Biochemist: This site mixes charged and aromatic side chains on helices with a proline-rich loop that offers few hydrogen-bond donors. How does one small binder satisfy both? The target is an Mrr-like N-terminal domain-containing restriction system protein from an Acidimicrobiaceae bacterium.

Target sequence: MAYIAKITDEELPTWLSADQLMLWTLRALRDGGGPAHLDVVHKRLGELLRIPEDLLWLEYPPEAEQEGPVVRHRMQFALTDLGFLGLVHTDNKGTWSLLDEGADFLKPLDEEDAPRAERDWSRKTGIKLTPAEGKLERKLIARKRAEHKERFRKKKPPPPTPPERPDDWPTGPFTSRGAPQVATCRSLTQQ

Starting minibinder: MSEVEEKLRRLKELAREYVKMFKEAGYSPEDIRDYVLEYLKEAAREMGDFLERVFDGIFDGRDDEYSEEERRARLRIEDFLYSLLMKGR

Here is the predicted structure of the unmutated complex.
Amino acid sequence: MAYIAKITDEELPTWLSADQLMLWTLRALRDGGGPAHLDVVHKRLGELLRIPEDLLWLEYPPEAEQEGPVVRHRMQFALTDLGFLGLVHTDNKGTWSLLDEGADFLKPLDEEDAPRAERDWSRKTGIKLTPAEGKLERKLIARKRAEHKERFRKKKPPPPTPPERPDDWPTGPFTSRGAPQVATCRSLTQQ
Amino acid sequence: MSEVEEKLRRLKELAREYVKMFKEAGYSPEDIRDYVLEYLKEAAREMGDFLERVFDGIFDGRDDEYSEEERRARLRIEDFLYSLLMKGR
Repeated sequence: MAYIAKITDEELPTWLSADQLMLWTLRALRDGGGPAHLDVVHKRLGELLRIPEDLLWLEYPPEAEQEGPVVRHRMQFALTDLGFLGLVHTDNKGTWSLLDEGADFLKPLDEEDAPRAERDWSRKTGIKLTPAEGKLERKLIARKRAEHKERFRKKKPPPPTPPERPDDWPTGPFTSRGAPQVATCRSLTQQ
Repeated sequence: MSEVEEKLRRLKELAREYVKMFKEAGYSPEDIRDYVLEYLKEAAREMGDFLERVFDGIFDGRDDEYSEEERRARLRIEDFLYSLLMKGR
């Protein structure tokens, strides 16, 4: 049994990312059959993935800038991304609903998929996917990438010029790229 | 306390400045996320291979090519950015 009462940012689960939750959050909305508050979606996600209660309700440590359950926060990030992809809709008051495009996206999976075998959440290996589920997860990630690229291709007003980094910006070794990138910060760059 | 922790702290400070800059310029949350991530990726490249790989993972979305430490740092950055983008919403 993991001791959860005092965790640091460095102890947060690495195997429950927002990207891994996108598909399952979409499925949780479909299974609910209508609009649902994010707290309802959070509980259904836990039921769908058989997430243990102590992990489902694991909160950020007091010193973190985030509040509340880690899984819920990452699920909200997943919901936001799904909304950007046009698969879900929010009333901006915490209620989320599946759009027709989201339901269509899920069609390659059986609507009546049997519950998954119980997961060993102590192994910290992420969510294991069937081949069909893996294909859909990769499609979601690829669509995020494509929309990111599309935003940079469209003619837009130029973005604001970023501020120059402070003179004391920490630098480190470059092992994969060769020569240091020093065009803008020579006063603080070493080696 | 650790070198990585200090670098992450500095990236978070920079992220706050970038998000404020784009919000004041009237950009949408989607555009803000994407531009801030690109700007932070460039700043992180200067900090060494570890944080460069962390940001590669954010754009890559694949977990099997990254260490647990890299995945943890990635998730901390993502968790932080989400809270910044949704603040005041």

Structural biologist: We can compare mutations in the binder, each trial against the running best. All the structures and binding effects here come from computation, not measurement.

Biochemist: The first trial combines E30A and Y35F in binder helix 2. E30 touches target F84 and R151, and Y35 touches target F152 and P159. Which way does binding move?

Structural biologist: Upward, in the prediction, so both mutations enter the running best. The binder shifts, with A30 still against F84 and F35 meeting target F152, K155 and P157. A less polar ring may suit that patch, but neither mutation can be credited alone.

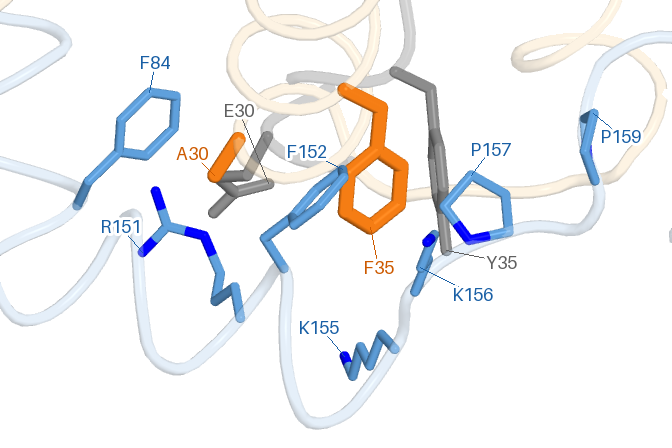
Y35F and E30A near target F84, R151, F152 and P157, with old side chains gray, new ones orange and target residues blue. Here and below, any dashes link polar atoms that lie close in one sampled model; a bond that most other predictions lack is treated as absent in the text.

Biochemist: Next come L11K, R33L and D34G. L11 has no steady partner, R33 pairs with target D81 and touches F84, and D34 bonds to target H148 and R151. Does this improve binding?

Structural biologist: No, predicted binding is far worse, and no reliable complex emerges. Lost salt bridges or a helix loosened by glycine could be responsible, as could the lysine.

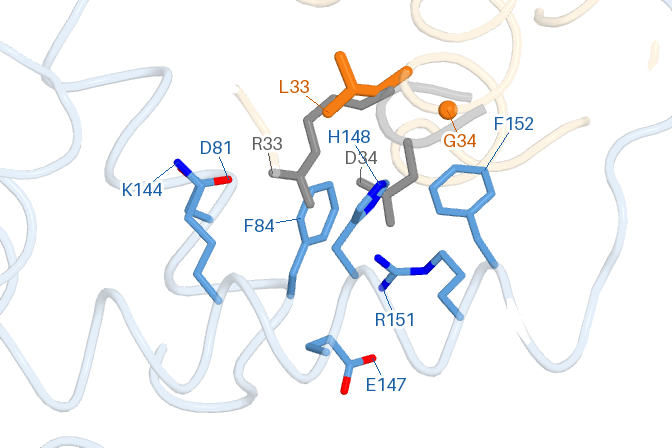
R33L and D34G near target D81, F84, H148 and R151.

Biochemist: F35I replaces the ring lying against target F152, K155 and P157. Stronger or weaker?

Structural biologist: Weaker, as modelled. Isoleucine only grazes target F152 and P159, and binder F22 and Y27 lose target P157. The patch seems to need a ring's reach and flat face.

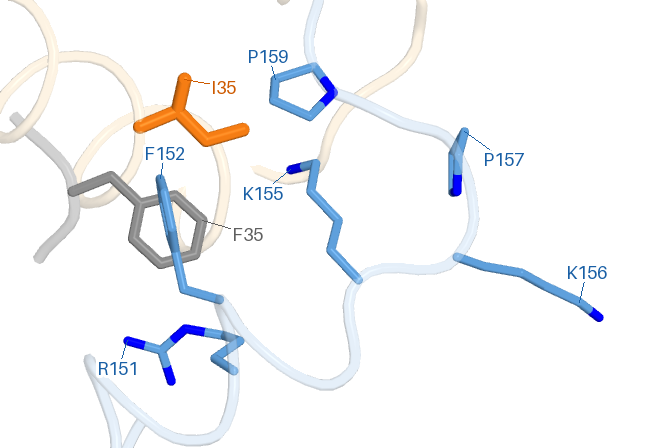
F35I near target F152, K155, P157 and P159.

Biochemist: In helix 4, D79 hydrogen-bonds to target Y60, touches Q66 and forms a salt bridge with R74. Does D79W impair binding?

Structural biologist: Yes, severely in the prediction, which cannot place the binder with confidence. A bulky, neutral indole is probably a poor substitute for a carboxylate among those polar groups.

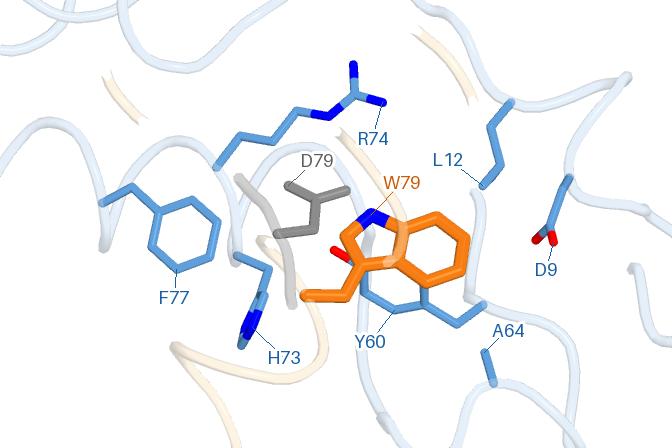
D79W near target Y60, H73, R74 and F77.

Biochemist: A30 rests against target F84. Does binding rise after A30T?

Structural biologist: No, it is predicted to fall. Threonine also reaches target R151, but the binder moves and its D31 loses a salt bridge to that arginine. A branched side chain may fit awkwardly here.

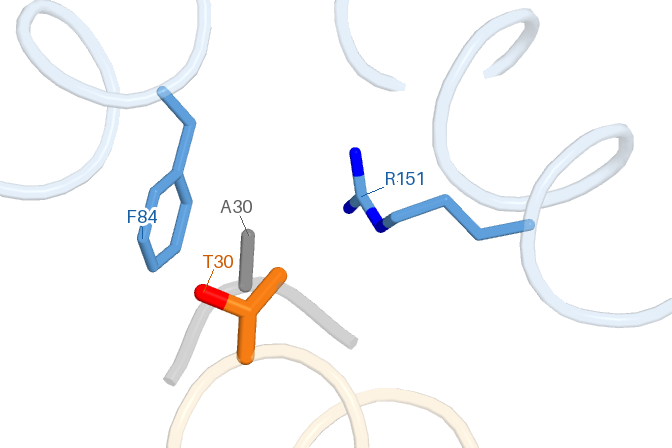
A30T beside target F84 and R151.

Biochemist: E46, in helix 2, has no steady partner in the running best. Which way does E46I move binding?

Structural biologist: Neither way; computed binding is about equal, so E46 stays. Isoleucine touches target P170 while binder Y27 loses target P157, so gains and losses may cancel.

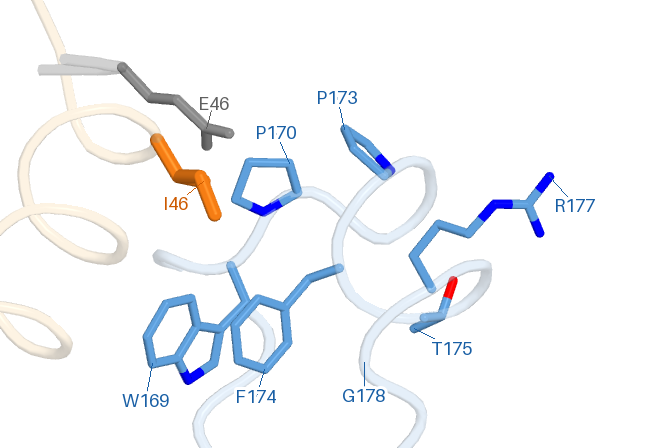
E46I near target W169, P170 and P173.

Biochemist: E13, in helix 1, also lacks a steady partner. Does E13F improve binding?

Structural biologist: Yes, the prediction improves, and F13 is kept. The ring makes no consistent contact in this model, so there is no direct explanation. The binder does resettle, bringing its P29 against target F84 and its D31 and D34 against target R151.

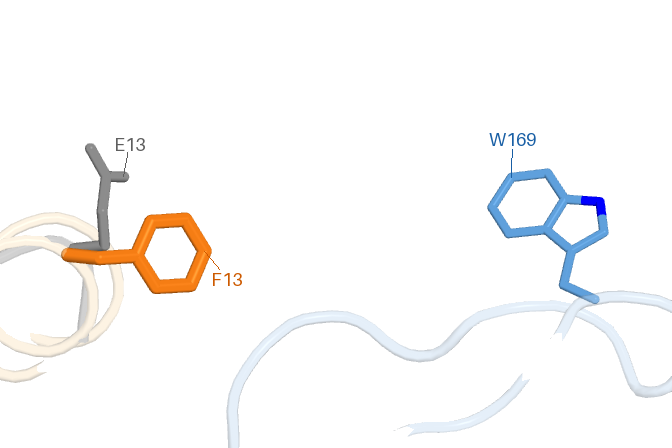
E13F with target W169 nearby.

Biochemist: Now D63E, L75N and F80K together. Loop residue D63 brushes target Q20. In helix 4, L75 touches target T14, S17 and R74, and F80 touches target E65. Stronger or weaker?

Structural biologist: Stronger, as modelled, and all three carry forward. E63 rests against Q20, N75 hydrogen-bonds to the backbone of T14, and K80 forms a salt bridge with E65. Polar partners plausibly suit this polar surface, though the individual contributions are unknown.

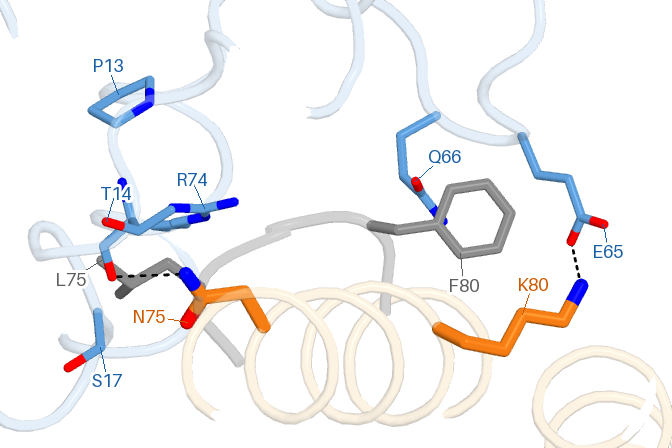
L75N and F80K near target T14, S17, E65 and R74.

Biochemist: M47, in helix 2, now has no steady hold on the target. Does M47Q impair binding?

Structural biologist: No, it improves predicted binding and joins the running best. Glutamine finds no partner either. Binder D31 regains close contact with target R151, but the contacts leave the cause unclear.

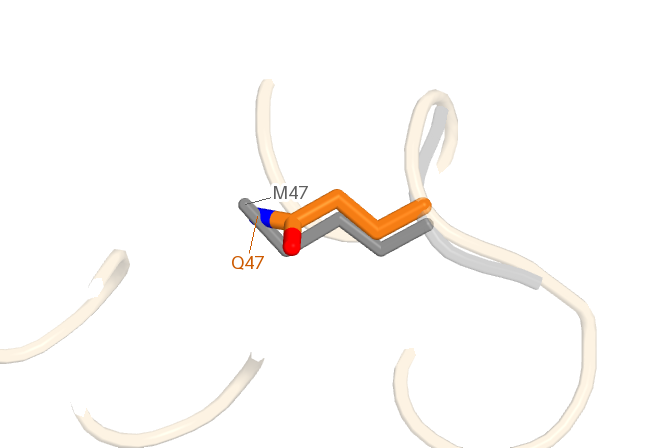
M47Q, with no target residue close enough to be drawn.

Biochemist: P29, early in helix 2, lies against target F84. Does binding rise after P29A?

Structural biologist: No, the prediction falls sharply. Alanine still touches F84, so the contacts don't account for it. Perhaps proline's rigidity sets up the start of the helix.

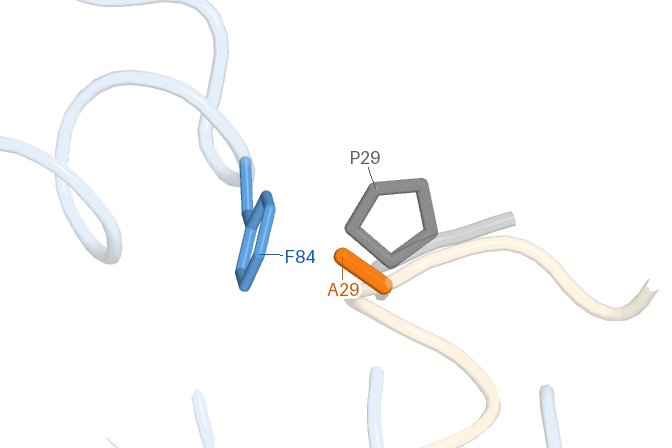
P29A beside target F84.

Biochemist: D79N removes the charge from the residue now contacting target Y60, Q66, R74 and F77. Which way does binding move?

Structural biologist: Downward, in the prediction. Asparagine hydrogen-bonds to R74, but the salt bridge and the Y60 bond disappear as it moves toward target D9 and L12. Since the size hardly changes, the charge seems to matter.

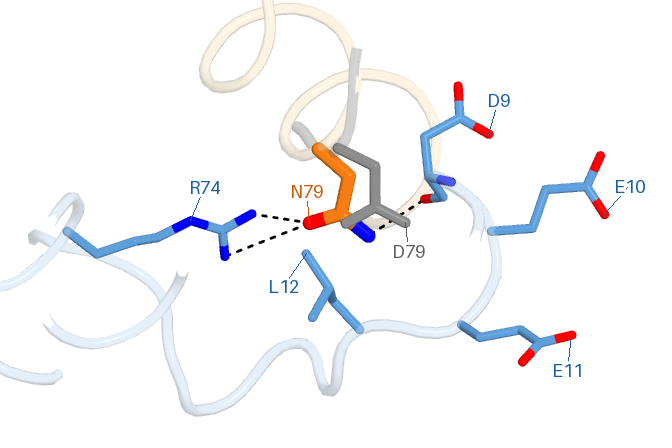
D79N near target D9, L12 and R74, with the old binder laid onto the new pose.

Biochemist: Next are R9M, D79S and Y82L. R9 pairs with target D168, D79 with target R74, and Y82 lies against target F77 and T80 while hydrogen-bonding to D81. Do they improve binding?

Structural biologist: No, computed binding is much worse. M9 touches target P170, S79 hydrogen-bonds to R74, and L82 meets target H73, R74 and F77. The salt bridges and the D81 bond are gone. That fits a need for charge at 79, without isolating it.

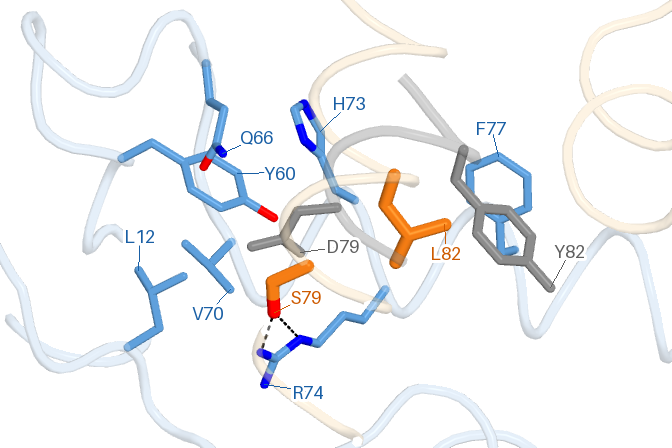
D79S and Y82L near target Y60, H73, R74 and F77.

Biochemist: In the running best, F13 now rests against target P163 and P166. With F13E, is binding stronger or weaker?

Structural biologist: Weaker, by prediction. Glutamate finds no steady partner, and binder E17 loses target P163. Aromatic rings stack well on prolines, which may be why phenylalanine is favored.

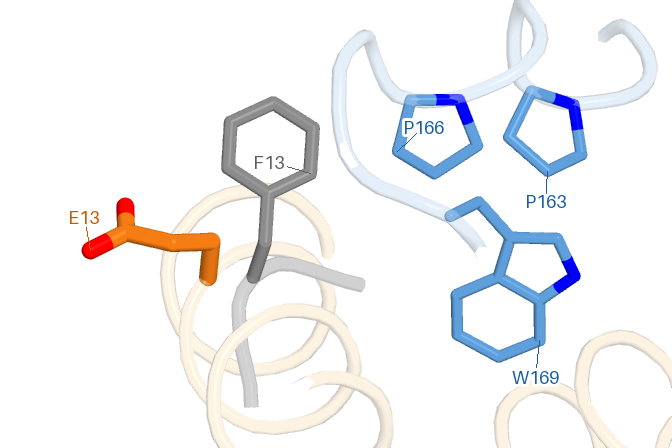
F13E near target P163, P166 and W169.

Biochemist: Now F13E comes with S83Y. F13 has those proline contacts, and S83, in helix 4, hydrogen-bonds to target H73. Does the pair impair binding?

Structural biologist: Yes, heavily, as modelled. E13 again has no partner, while Y83 lies against target Q66 and H73, bonding to H73 through its backbone. The drop exceeds that for F13E alone, suggesting that tyrosine adds a penalty, perhaps through bulk.

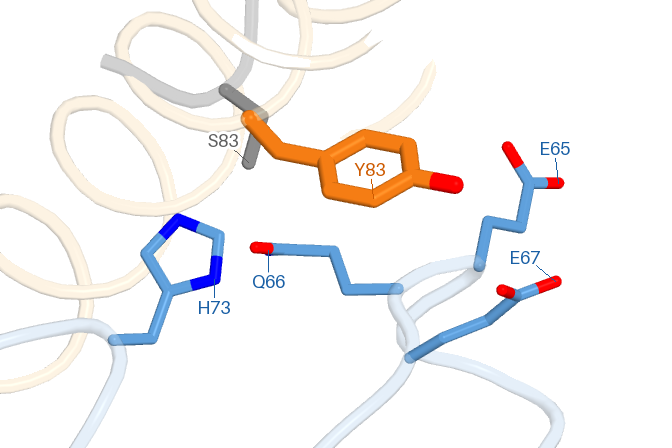
S83Y near target E65, Q66 and H73.

Biochemist: R72, in helix 4, touches target E10. Does binding rise after R72P?

Structural biologist: No, predicted binding drops steeply, with no dependable binding arrangement. A proline within the helix lacks a backbone hydrogen-bond donor and probably distorts the stretch carrying binder N75 and D79.

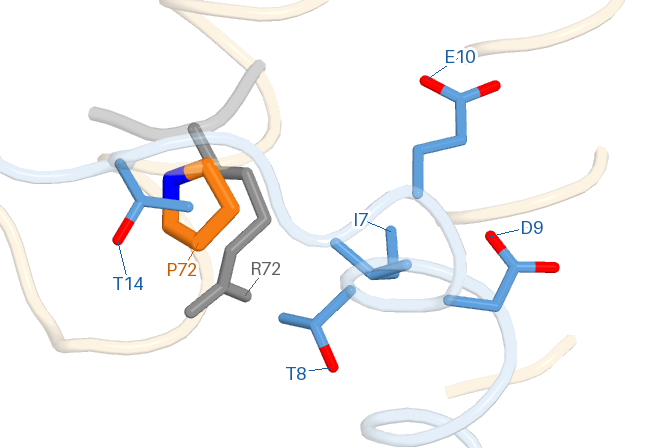
R72P near target D9, E10 and T14.

Biochemist: D34 sits against target H148 and forms a salt bridge with R151. Which way does D34W move binding?

Structural biologist: Far downward, in the prediction. Tryptophan touches target K144 and H148, but the salt bridge goes, and binder A30 and D31 lose contact with R151 too. This basic patch appears to prefer a small acid.

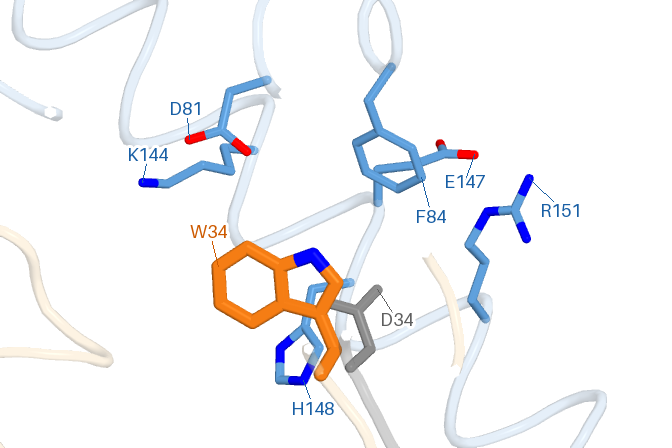
D34W near target K144, H148 and R151.

Biochemist: E46 still has no steady partner. Does E46Q improve binding?

Structural biologist: No, computed binding is worse. Glutamine gains no partner, and the shifted binder's F13 loses target P166. Lost charge alone is a poor explanation, since isoleucine was tolerated in an earlier design, so the cause remains uncertain.

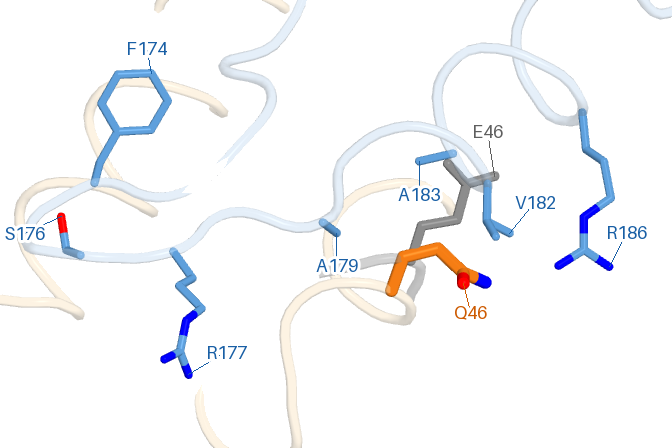
E46Q near target F174, R177 and R186.

Biochemist: Which design is best overall, and what does this target want?

Structural biologist: The best carries E13F, E30A, Y35F, M47Q, D63E, L75N and F80K. It is predicted to bind far better than the start, with a confidently modelled interface.

Final sequence: MSEVEEKLRRLKFLAREYVKMFKEAGYSPADIRDFVLEYLKEAAREQGDFLERVFDGIFDGREDEYSEEERRARNRIEDKLYSLLMKGR

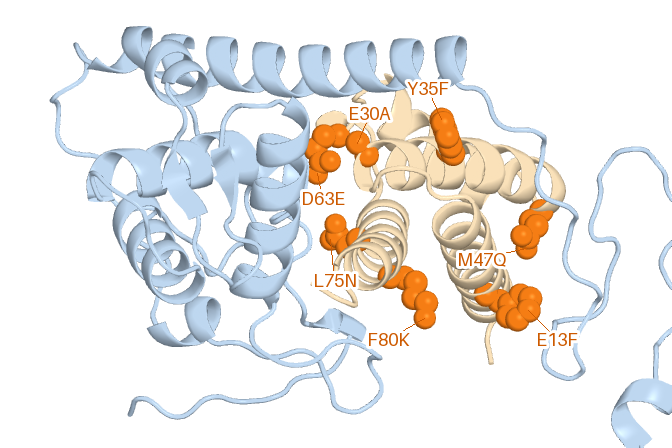
The whole final complex, with the target pale blue, the binder pale orange and side chains that differ from the start as orange spheres.

Structural biologist: The predictions favor aromatic rings at binder positions 13 and 35, facing the target's proline-rich loop and F152. They favor aspartate at 34 and 79, opposite target R151 and R74, and proline at 29 with alanine at 30 beside target F84. Binder D31, R33 and Y82 also contact the target's helices, though none is tested alone.

Glutamate at 63, asparagine at 75 and lysine at 80 are favored as a group, and glutamine at 47 for unclear reasons. The predictions argue against neutral replacements at 79, bulky rings at 34, 79 and probably 83, branched side chains at 30 and 35, glutamine at 46, and proline at 72 within helix 4.